# Side-chain replacements in a minibinder against ribosome hibernation promoting factor

The target was ribosome hibernation promoting factor from Verrucomicrobiota.

Target sequence: MKLILSTHNVTLTKAIEDHILSRIDKLEHFDRFAINARVTLEHDHTKVTERAFSCSIRLAVPGPDLFAEDSESDLYAAIDVVSKKIEQQIRKRHNKYKARKHTEASSSKRKRQEAGI

Starting binder sequence: QFDIRLDGDYVTVEYRPKPGDPKKSGLTLTFRINPDGTLDLIMLEIPYNNVSSKYDYLREKAIEIAEEFVKLIQ

In silico complex, binder last:
């Protein structure tokens, strides 16, 4: 997986980088098929204080990209909310995959039985 | 191997683990050059599976290279 981290009106510090790396490392462990993660951080002075900091994550996986965004009064809060939203989408995608595999296996078994073996 | 490029007010430093292999990119840092000559880190690109144990070292080297470069062009 490759991480692309970009900012608008935010200077990256070691603390911000380490926080994002910790969150992306967790996501990588949940979804080993991720190709890249694009994280964007923004500080927008034209917004109300409660939503002045935003984070977005786009995770490239086989099939449609996973995407989440959030705006908070604190940059670290925005990062945490978005990373949890992506984690939930990974879990939902993984559960859907397991359910499809089970259904396909049951269907194949039923077809053989119907053929009168 | 580190490469450096300047584009307007932006300096980019790229570490390539294998020189001459364009598909084996390493760490890339992009800085904005402030009017006072200081650098702000605004973009980071990490091939996650290649960097975790060396990230802190390579990051510090990239900053040093960018700062020396800016001294030369002032």
């Amino acid at each position: 997986m490759k991480l692309i981290l970009s900012t608008h009106n935010v200077t990256l510090t070691k603390a911000i980088e380490d926080h994002i790396l910790s969150r992306i490392d967790k996501l990588e462990h949940f979804d080993r098929f991720a190709i890249n993660a694009r994280v964007t951080l923004e500080h927008d002075h034209t917004k109300v204080t409660e939503r002045a900091f935003s984070c977005s994550i786009r995770l490239a996986v086989p099939g449609p990209d996973l995407f989440a965004e959030d705006s908070e009064s604190d940059l670290y809060a925005a990062i945490d909310v978005v990373s949890k939203k992506i984690e939930q989408q990974i879990r939902k995608r993984h559960n859907k995959y397991k359910a499809r595999k089970h259904t396909e296996a049951s269907s194949s078994k039923r077809k053989r039985q119907e053929a009168g073996i | 191997q580190f490469d450096i490029r300047l584009d307007g007010d932006y300096v980019t430093v790229e570490y390539r683990p294998k020189p001459g292999d364009p598909k084996k990119s390493g760490l890339t840092l992009t800085f904005r050059i402030n009017p006072d000559g200081t650098l702000d880190l605004i973009m980071l690109e990490i091939p996650y599976n290649n960097v975790s144990s060396k990230y802190d070292y390579l990051r510090e080297k990239a900053i040093e290279i960018a700062e020396e470069f800016v001294k030369l062009i002032q």

Binding was never measured; all structures and outcomes described here are computational predictions.

## 1. L41Y/L44F

The first design, L41Y/L44F, was predicted to bind far worse than the starting binder, which remained the reference. Both leucines sat on the binder's fourth strand. Leu41 paired its backbone with target Leu12 and packed against it, while Leu44 paired with target Leu5 and lay against target Leu5, Leu12 and Glu17. With two aromatic rings there, the binder could not be placed reliably, possibly because their bulk kept the backbones apart.

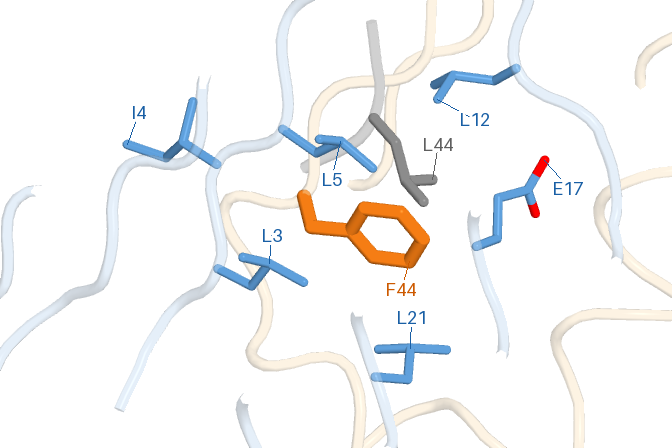
L44F overlaid on the earlier pose near target Leu5, Leu12 and Glu17, with the old side chain gray, the new one orange and target residues blue. In every panel, a dashed line is a polar contact in that particular model; only those that persist from model to model count as bonds in the text.

## 2. L41A/I46M

L41A/I46M outperformed the start in silico and became the reference. On the fourth strand, binder Ala41 kept the backbone hydrogen bond to target Leu12 but gave up the packing. Binder Met46 preserved the backbone bond to target Leu3 and the contact with target Leu21, though it no longer packed against Leu3. Binder Tyr55 also settled against target Glu17. A smaller residue at 41 may have eased the fit, but the two replacements were not tested separately.

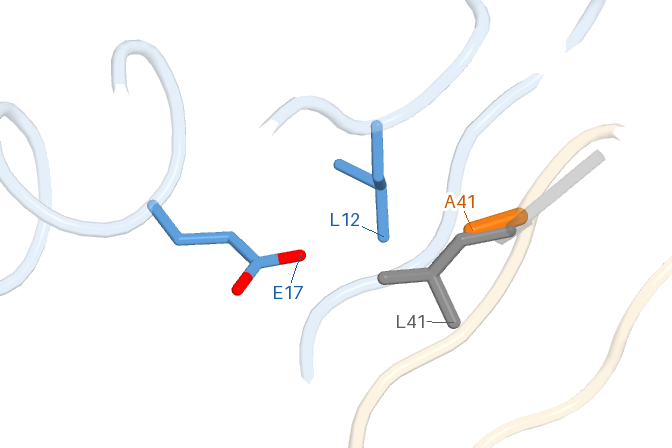
L41A beside target Leu12 and Glu17.

## 3. L44R/Y55N

With L44R/Y55N, the design was expected to be a much weaker binder. In the reference, binder Leu44 covered target Leu5 and Glu17, while Tyr55, on the binder's first helix, hydrogen-bonded to target Glu17 and leaned on it and on target Leu21. No credible complex emerged afterward. Putting a charge beside a leucine and removing an aromatic ring could each have been costly.

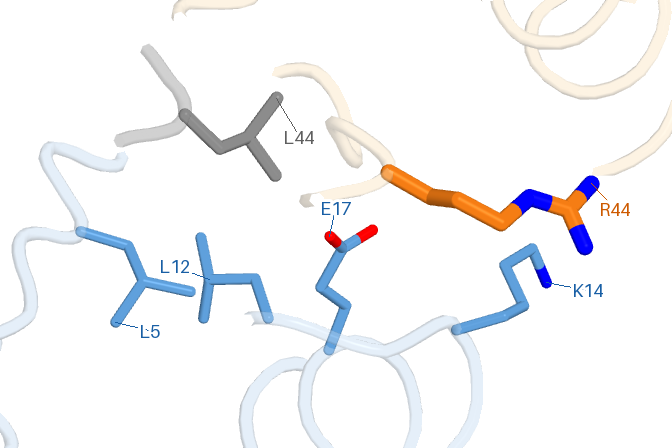
L44R superimposed on the earlier pose, with target Leu5, Leu12, Lys14 and Glu17.

## 4. D40A/R59H

D40A/R59H underperformed badly in silico. Binder Asp40 had rested on target Thr11. From the helix, binder Arg59 had formed a salt bridge with target Glu17, packed against target Lys14 and hydrogen-bonded to the backbone of target Leu12. The new pose was too uncertain to interpret, but histidine, shorter and mostly neutral, was unlikely to do all of arginine's jobs.

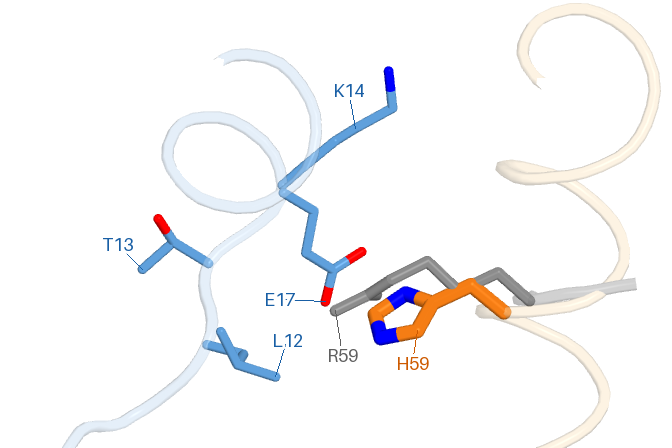
R59H with target Leu12, Thr13, Lys14 and Glu17.

## 5. Y55K/R59H

The helix replacements Y55K/R59H gave a design predicted to bind worse. Binder Lys55 made salt bridges with target Glu17 and Asp18 and still touched target Leu21. Binder His59, however, offered only a hydrogen bond to Glu17, binder Met46 lost its contact with Leu21, and binder Asp56 came close to the like-charged Asp18. The new salt bridges apparently did not make up for what tyrosine and arginine had supplied.

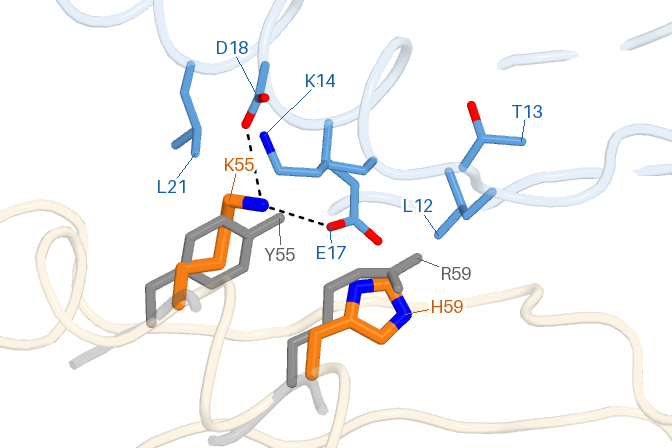
Y55K/R59H with target Lys14, Glu17, Asp18 and Leu21.

## 6. S25P/M46L

S25P/M46L was predicted to bind far worse, and no dependable pose was found. Binder Ser25 lay in a loop without persistent target contact, whereas binder Met46 paired with target Leu3 and reached target Leu21. Proline may have strained the loop, or leucine may have fitted less well than either methionine or the original isoleucine.

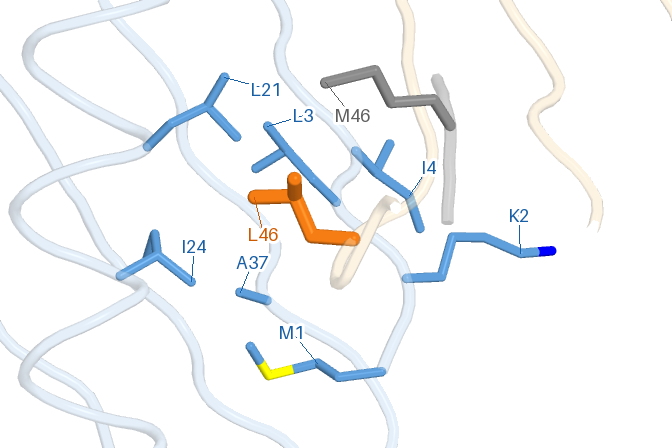
M46L laid over the earlier pose, near target Leu3, Leu21 and Ile24.

## 7. I42V/M43Q

A much weaker binder was expected from I42V/M43Q. Within the fourth strand, binder Ile42 had held target Thr7 through backbone hydrogen bonds, and binder Met43 had only grazed target Ile4, Leu5, Ser6 and Leu12. The design had no well-defined placement, a loss those modest side-chain contacts did not explain.

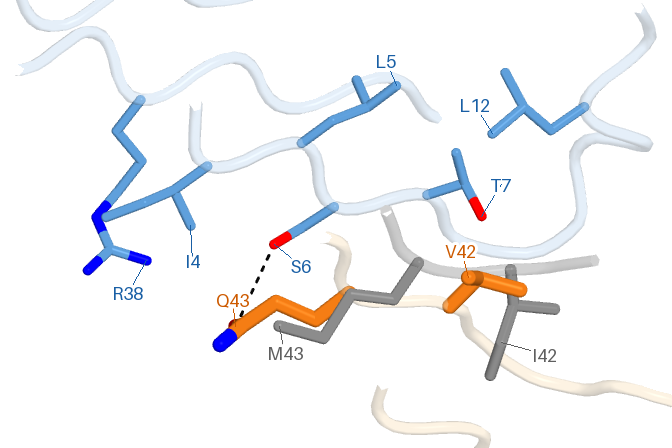
I42V/M43Q with target Ile4, Leu5, Ser6, Thr7 and Leu12.

## 8. A41F/I42N

In silico, A41F/I42N underperformed the reference by a wide margin. Binder Phe41 packed against target Leu5, Thr7 and Leu12 and hydrogen-bonded to Thr7, with which binder Asn42 stayed paired. Yet the backbone bond from position 41 to target Leu12 disappeared, as did the packing of binder Asp40 on target Thr11 and binder Leu44 on target Glu17. The ring may have gained its contacts at the expense of strand pairing.

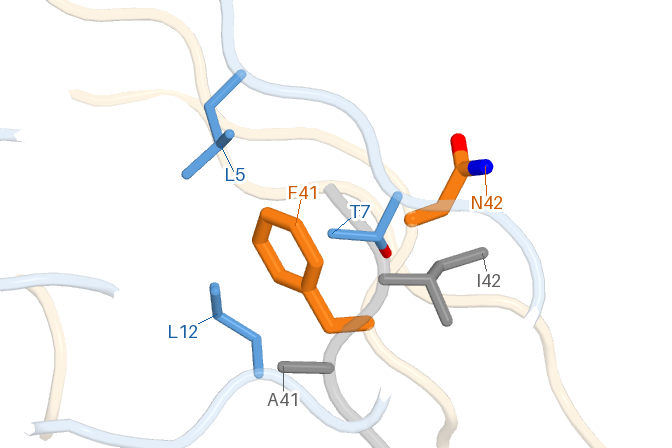
A41F/I42N against target Leu5, Thr7 and Leu12.

## 9. D40P/E45L

The D40P/E45L design was predicted to bind much worse. These strand replacements removed binder Asp40, which touched target Thr11, and binder Glu45, which lay across target Lys2 and Ile4 and formed a salt bridge with the lysine. The resulting pose was unreliable. Proline tends to disrupt strands and leucine cannot pair with a charge, so either could have contributed.

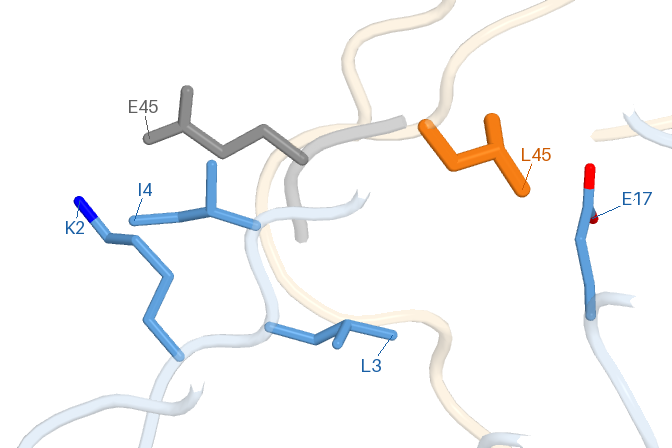
E45L overlaid on the earlier pose, with target Lys2, Leu3 and Ile4.

## 10. A41I

On its own, A41I was expected to give a weaker binder. Binder Ile41 kept the backbone bond to target Leu12 and restored packing against it, but binder Tyr55 stopped packing against target Glu17. This reversed the exchange seen in design 2, suggesting that a small residue at 41 let the helix sit more favorably.

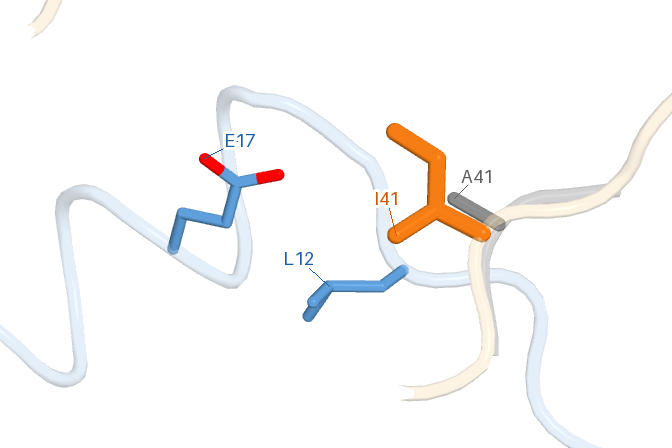
A41I near target Leu12 and Glu17.

## 11. M43E

M43E greatly underperformed in silico. Where methionine had hardly engaged the target, binder Glu43 packed against target Lys2 and Ile4 and formed a salt bridge with the lysine. The binder shifted, so that its Asp40 replaced its Ile42 as the backbone partner of target Thr7, and its Ala41 lost the bond to target Leu12. The new charge pair may have encouraged a poorer strand register.

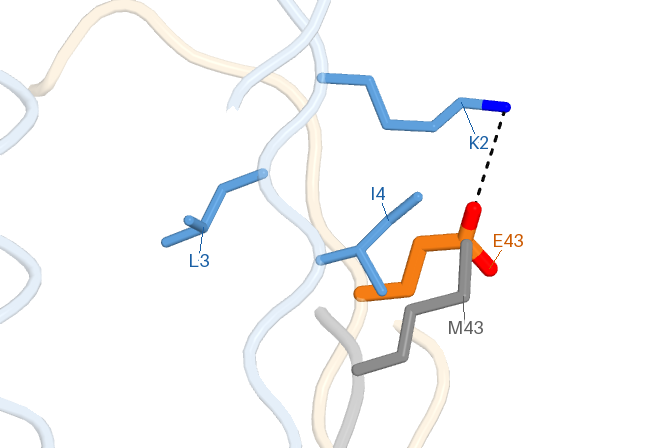
M43E with target Lys2, Leu3 and Ile4, the old binder superimposed on the new pose.

## 12. P47D

P47D was predicted to bind better and joined L41A/I46M in the reference. At the end of the fourth strand, binder Pro47 had brushed target Met1 and Lys2, and Asp47 brushed only Met1. Packing of binder Glu45 on target Lys2 and binder Tyr48 on target Met1 was lost, and binder Asp56 approached the like-charged target Asp18. These contacts did not explain the gain; removing proline perhaps relaxed the backbone leading into the helix.

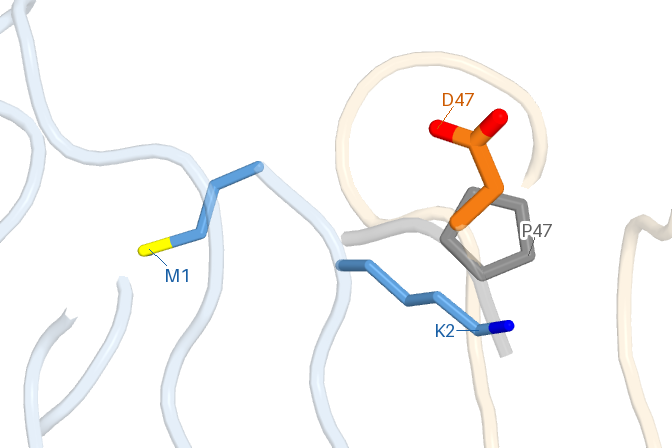
P47D next to target Met1 and Lys2.

## 13. N50K

Against the new reference, N50K was expected to be a far weaker binder. Asn50, in the binder's first helix, had no consistent contact with the target, yet lysine there left the complex without a trustworthy pose. The contacts offered no explanation, although an effect on the binder's own structure was possible.

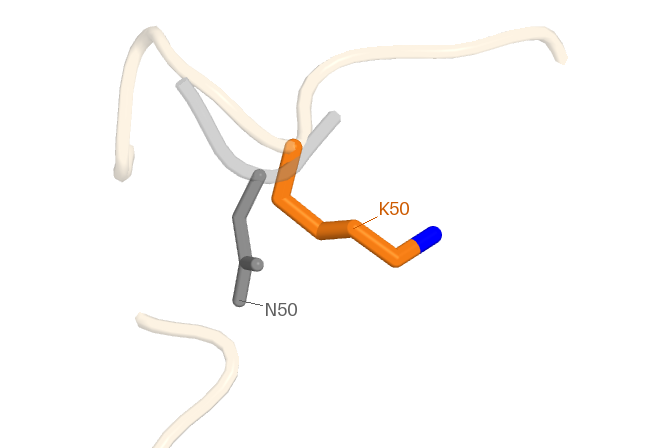
N50K, with no target residue near enough to be drawn.

## 14. I42V/M43E

I42V/M43E performed about as well as the reference in silico and was not carried forward. Binder Val42 retained the backbone bonds to target Thr7, binder Glu43 hydrogen-bonded to target Ser6, and binder Ala41 gained packing against target Leu12. The glutamate that had shifted the strand in design 11 was thus tolerated here, which could have reflected the binder's Val42, its Asp47 or both.

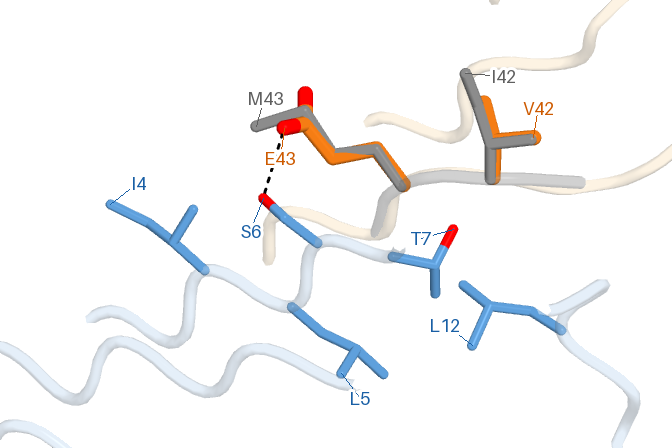
I42V/M43E alongside target Ile4, Ser6, Thr7 and Leu12.

## 15. I42V/S52K

The combination I42V/S52K was predicted to bind far worse and could not be positioned with confidence. Binder Ile42 had paired with target Thr7, while binder Ser52, in the helix, had no lasting target contact. Since valine was tolerated in design 14, suspicion fell on the lysine, but it was never tested alone.

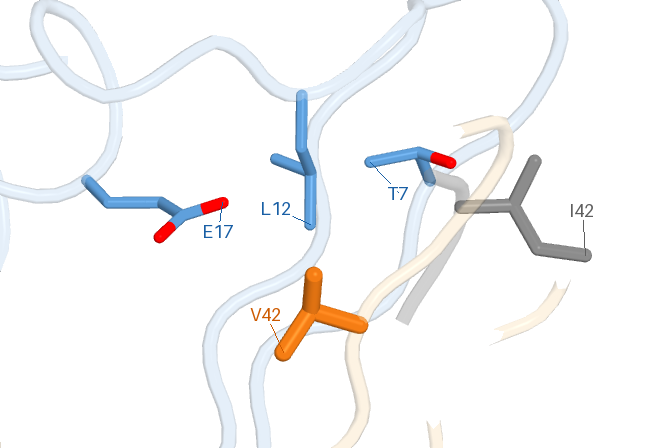
I42V placed on the earlier pose, with target Thr7, Leu12 and Glu17.

## 16. L44N/M46I

L44N/M46I underperformed severely in silico. The strand pairing slipped by two residues: binder position 44 moved from target Leu5 to Thr7, and position 46 from target Leu3 to Leu5. Both lost their side-chain packing, and binder Tyr48 left target Asp25 and picked up target Leu3. Isoleucine at 46 had supported the original register in the starting binder, so losing the hydrophobic Leu44 seemed the likelier cause.

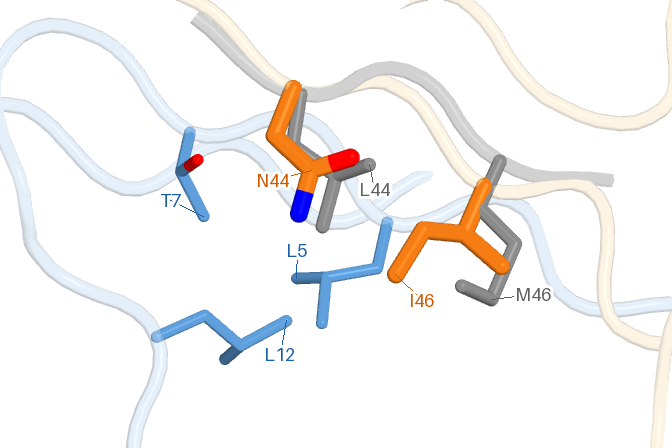
L44N/M46I with target Leu5, Thr7 and Leu12, the old binder overlaid on the new pose.

## 17. L29Y/I42V

L29Y/I42V was expected to be a much weaker binder. Leu29, on the binder's third strand, had only skimmed target Glu17, and binder Ile42 had bonded to target Thr7 through its backbone. No convincing pose remained. The larger, more polar tyrosine may have disturbed packing behind the interface, though this pair alone could not establish that.

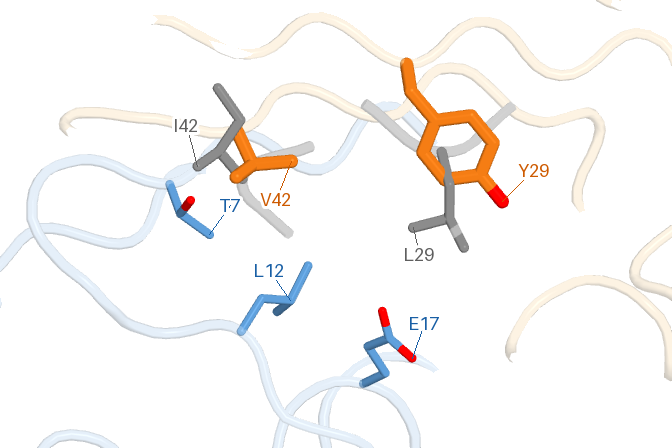
L29Y/I42V with target Thr7, Leu12 and Glu17.

## 18. L29Y

L29Y alone was predicted to bind far worse. Binder Tyr29 made no stable target contact, but the pose moved. Binder Asp40 left target Thr11 to pair with target Asn9, binder Ala41 lost its backbone bond to target Leu12, and binder Leu44 came off target Glu17. Tyrosine was therefore enough to cause a large loss without I42V, probably by displacing the interface strand indirectly.

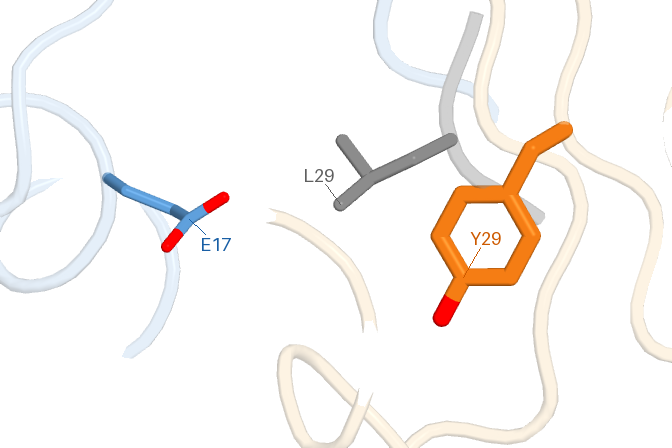
L29Y near target Glu17.

## The final design and what the target favors

The best design was the twelfth, carrying L41A/I46M/P47D. It was predicted to bind far better than the start, with a confidently modelled interface.

Final binder sequence: QFDIRLDGDYVTVEYRPKPGDPKKSGLTLTFRINPDGTLDAIMLEMDYNNVSSKYDYLREKAIEIAEEFVKLIQ

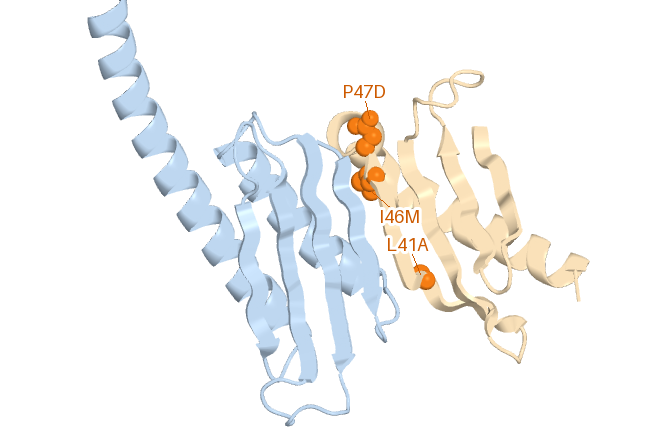
The whole final complex, with the target pale blue, the binder pale orange and the side chains changed by L41A/I46M/P47D as orange spheres.

The predictions favored a binder strand held in one register, with binder positions 41, 42, 44, 46 and 48 making backbone bonds to target Leu12, Thr7, Leu5, Leu3 and Met1, respectively. Position 41 did best with a small alanine. Leucine at 44 and methionine at 46 supplied hydrophobic packing against target Leu5 and Leu21, while binder Asp40 and Glu45 rested on target Thr11 and Ile4. Aspartate was preferred to proline at 47 despite scant contact.

On the binder's helix, the favored designs kept Tyr48 against target Leu21, Asp25 and Glu28, and Tyr55 against target Glu17 and Leu21, each tyrosine combining packing with a hydrogen bond. Binder Asp56 and Arg59 complemented the charges of target Lys14 and Glu17. None of these four was replaced alone, so their individual importance remained an inference.

The predictions disfavored larger residues at binder position 41, tyrosine at 29 and lysine at 50, along with paired replacements that put an aromatic or polar residue at 44 or removed Arg59. Glutamate at 43 depended on its surroundings. Added packing or salt bridges did not rescue designs whose backbone pairing was disturbed, and even positions with little target contact were not necessarily safe to change.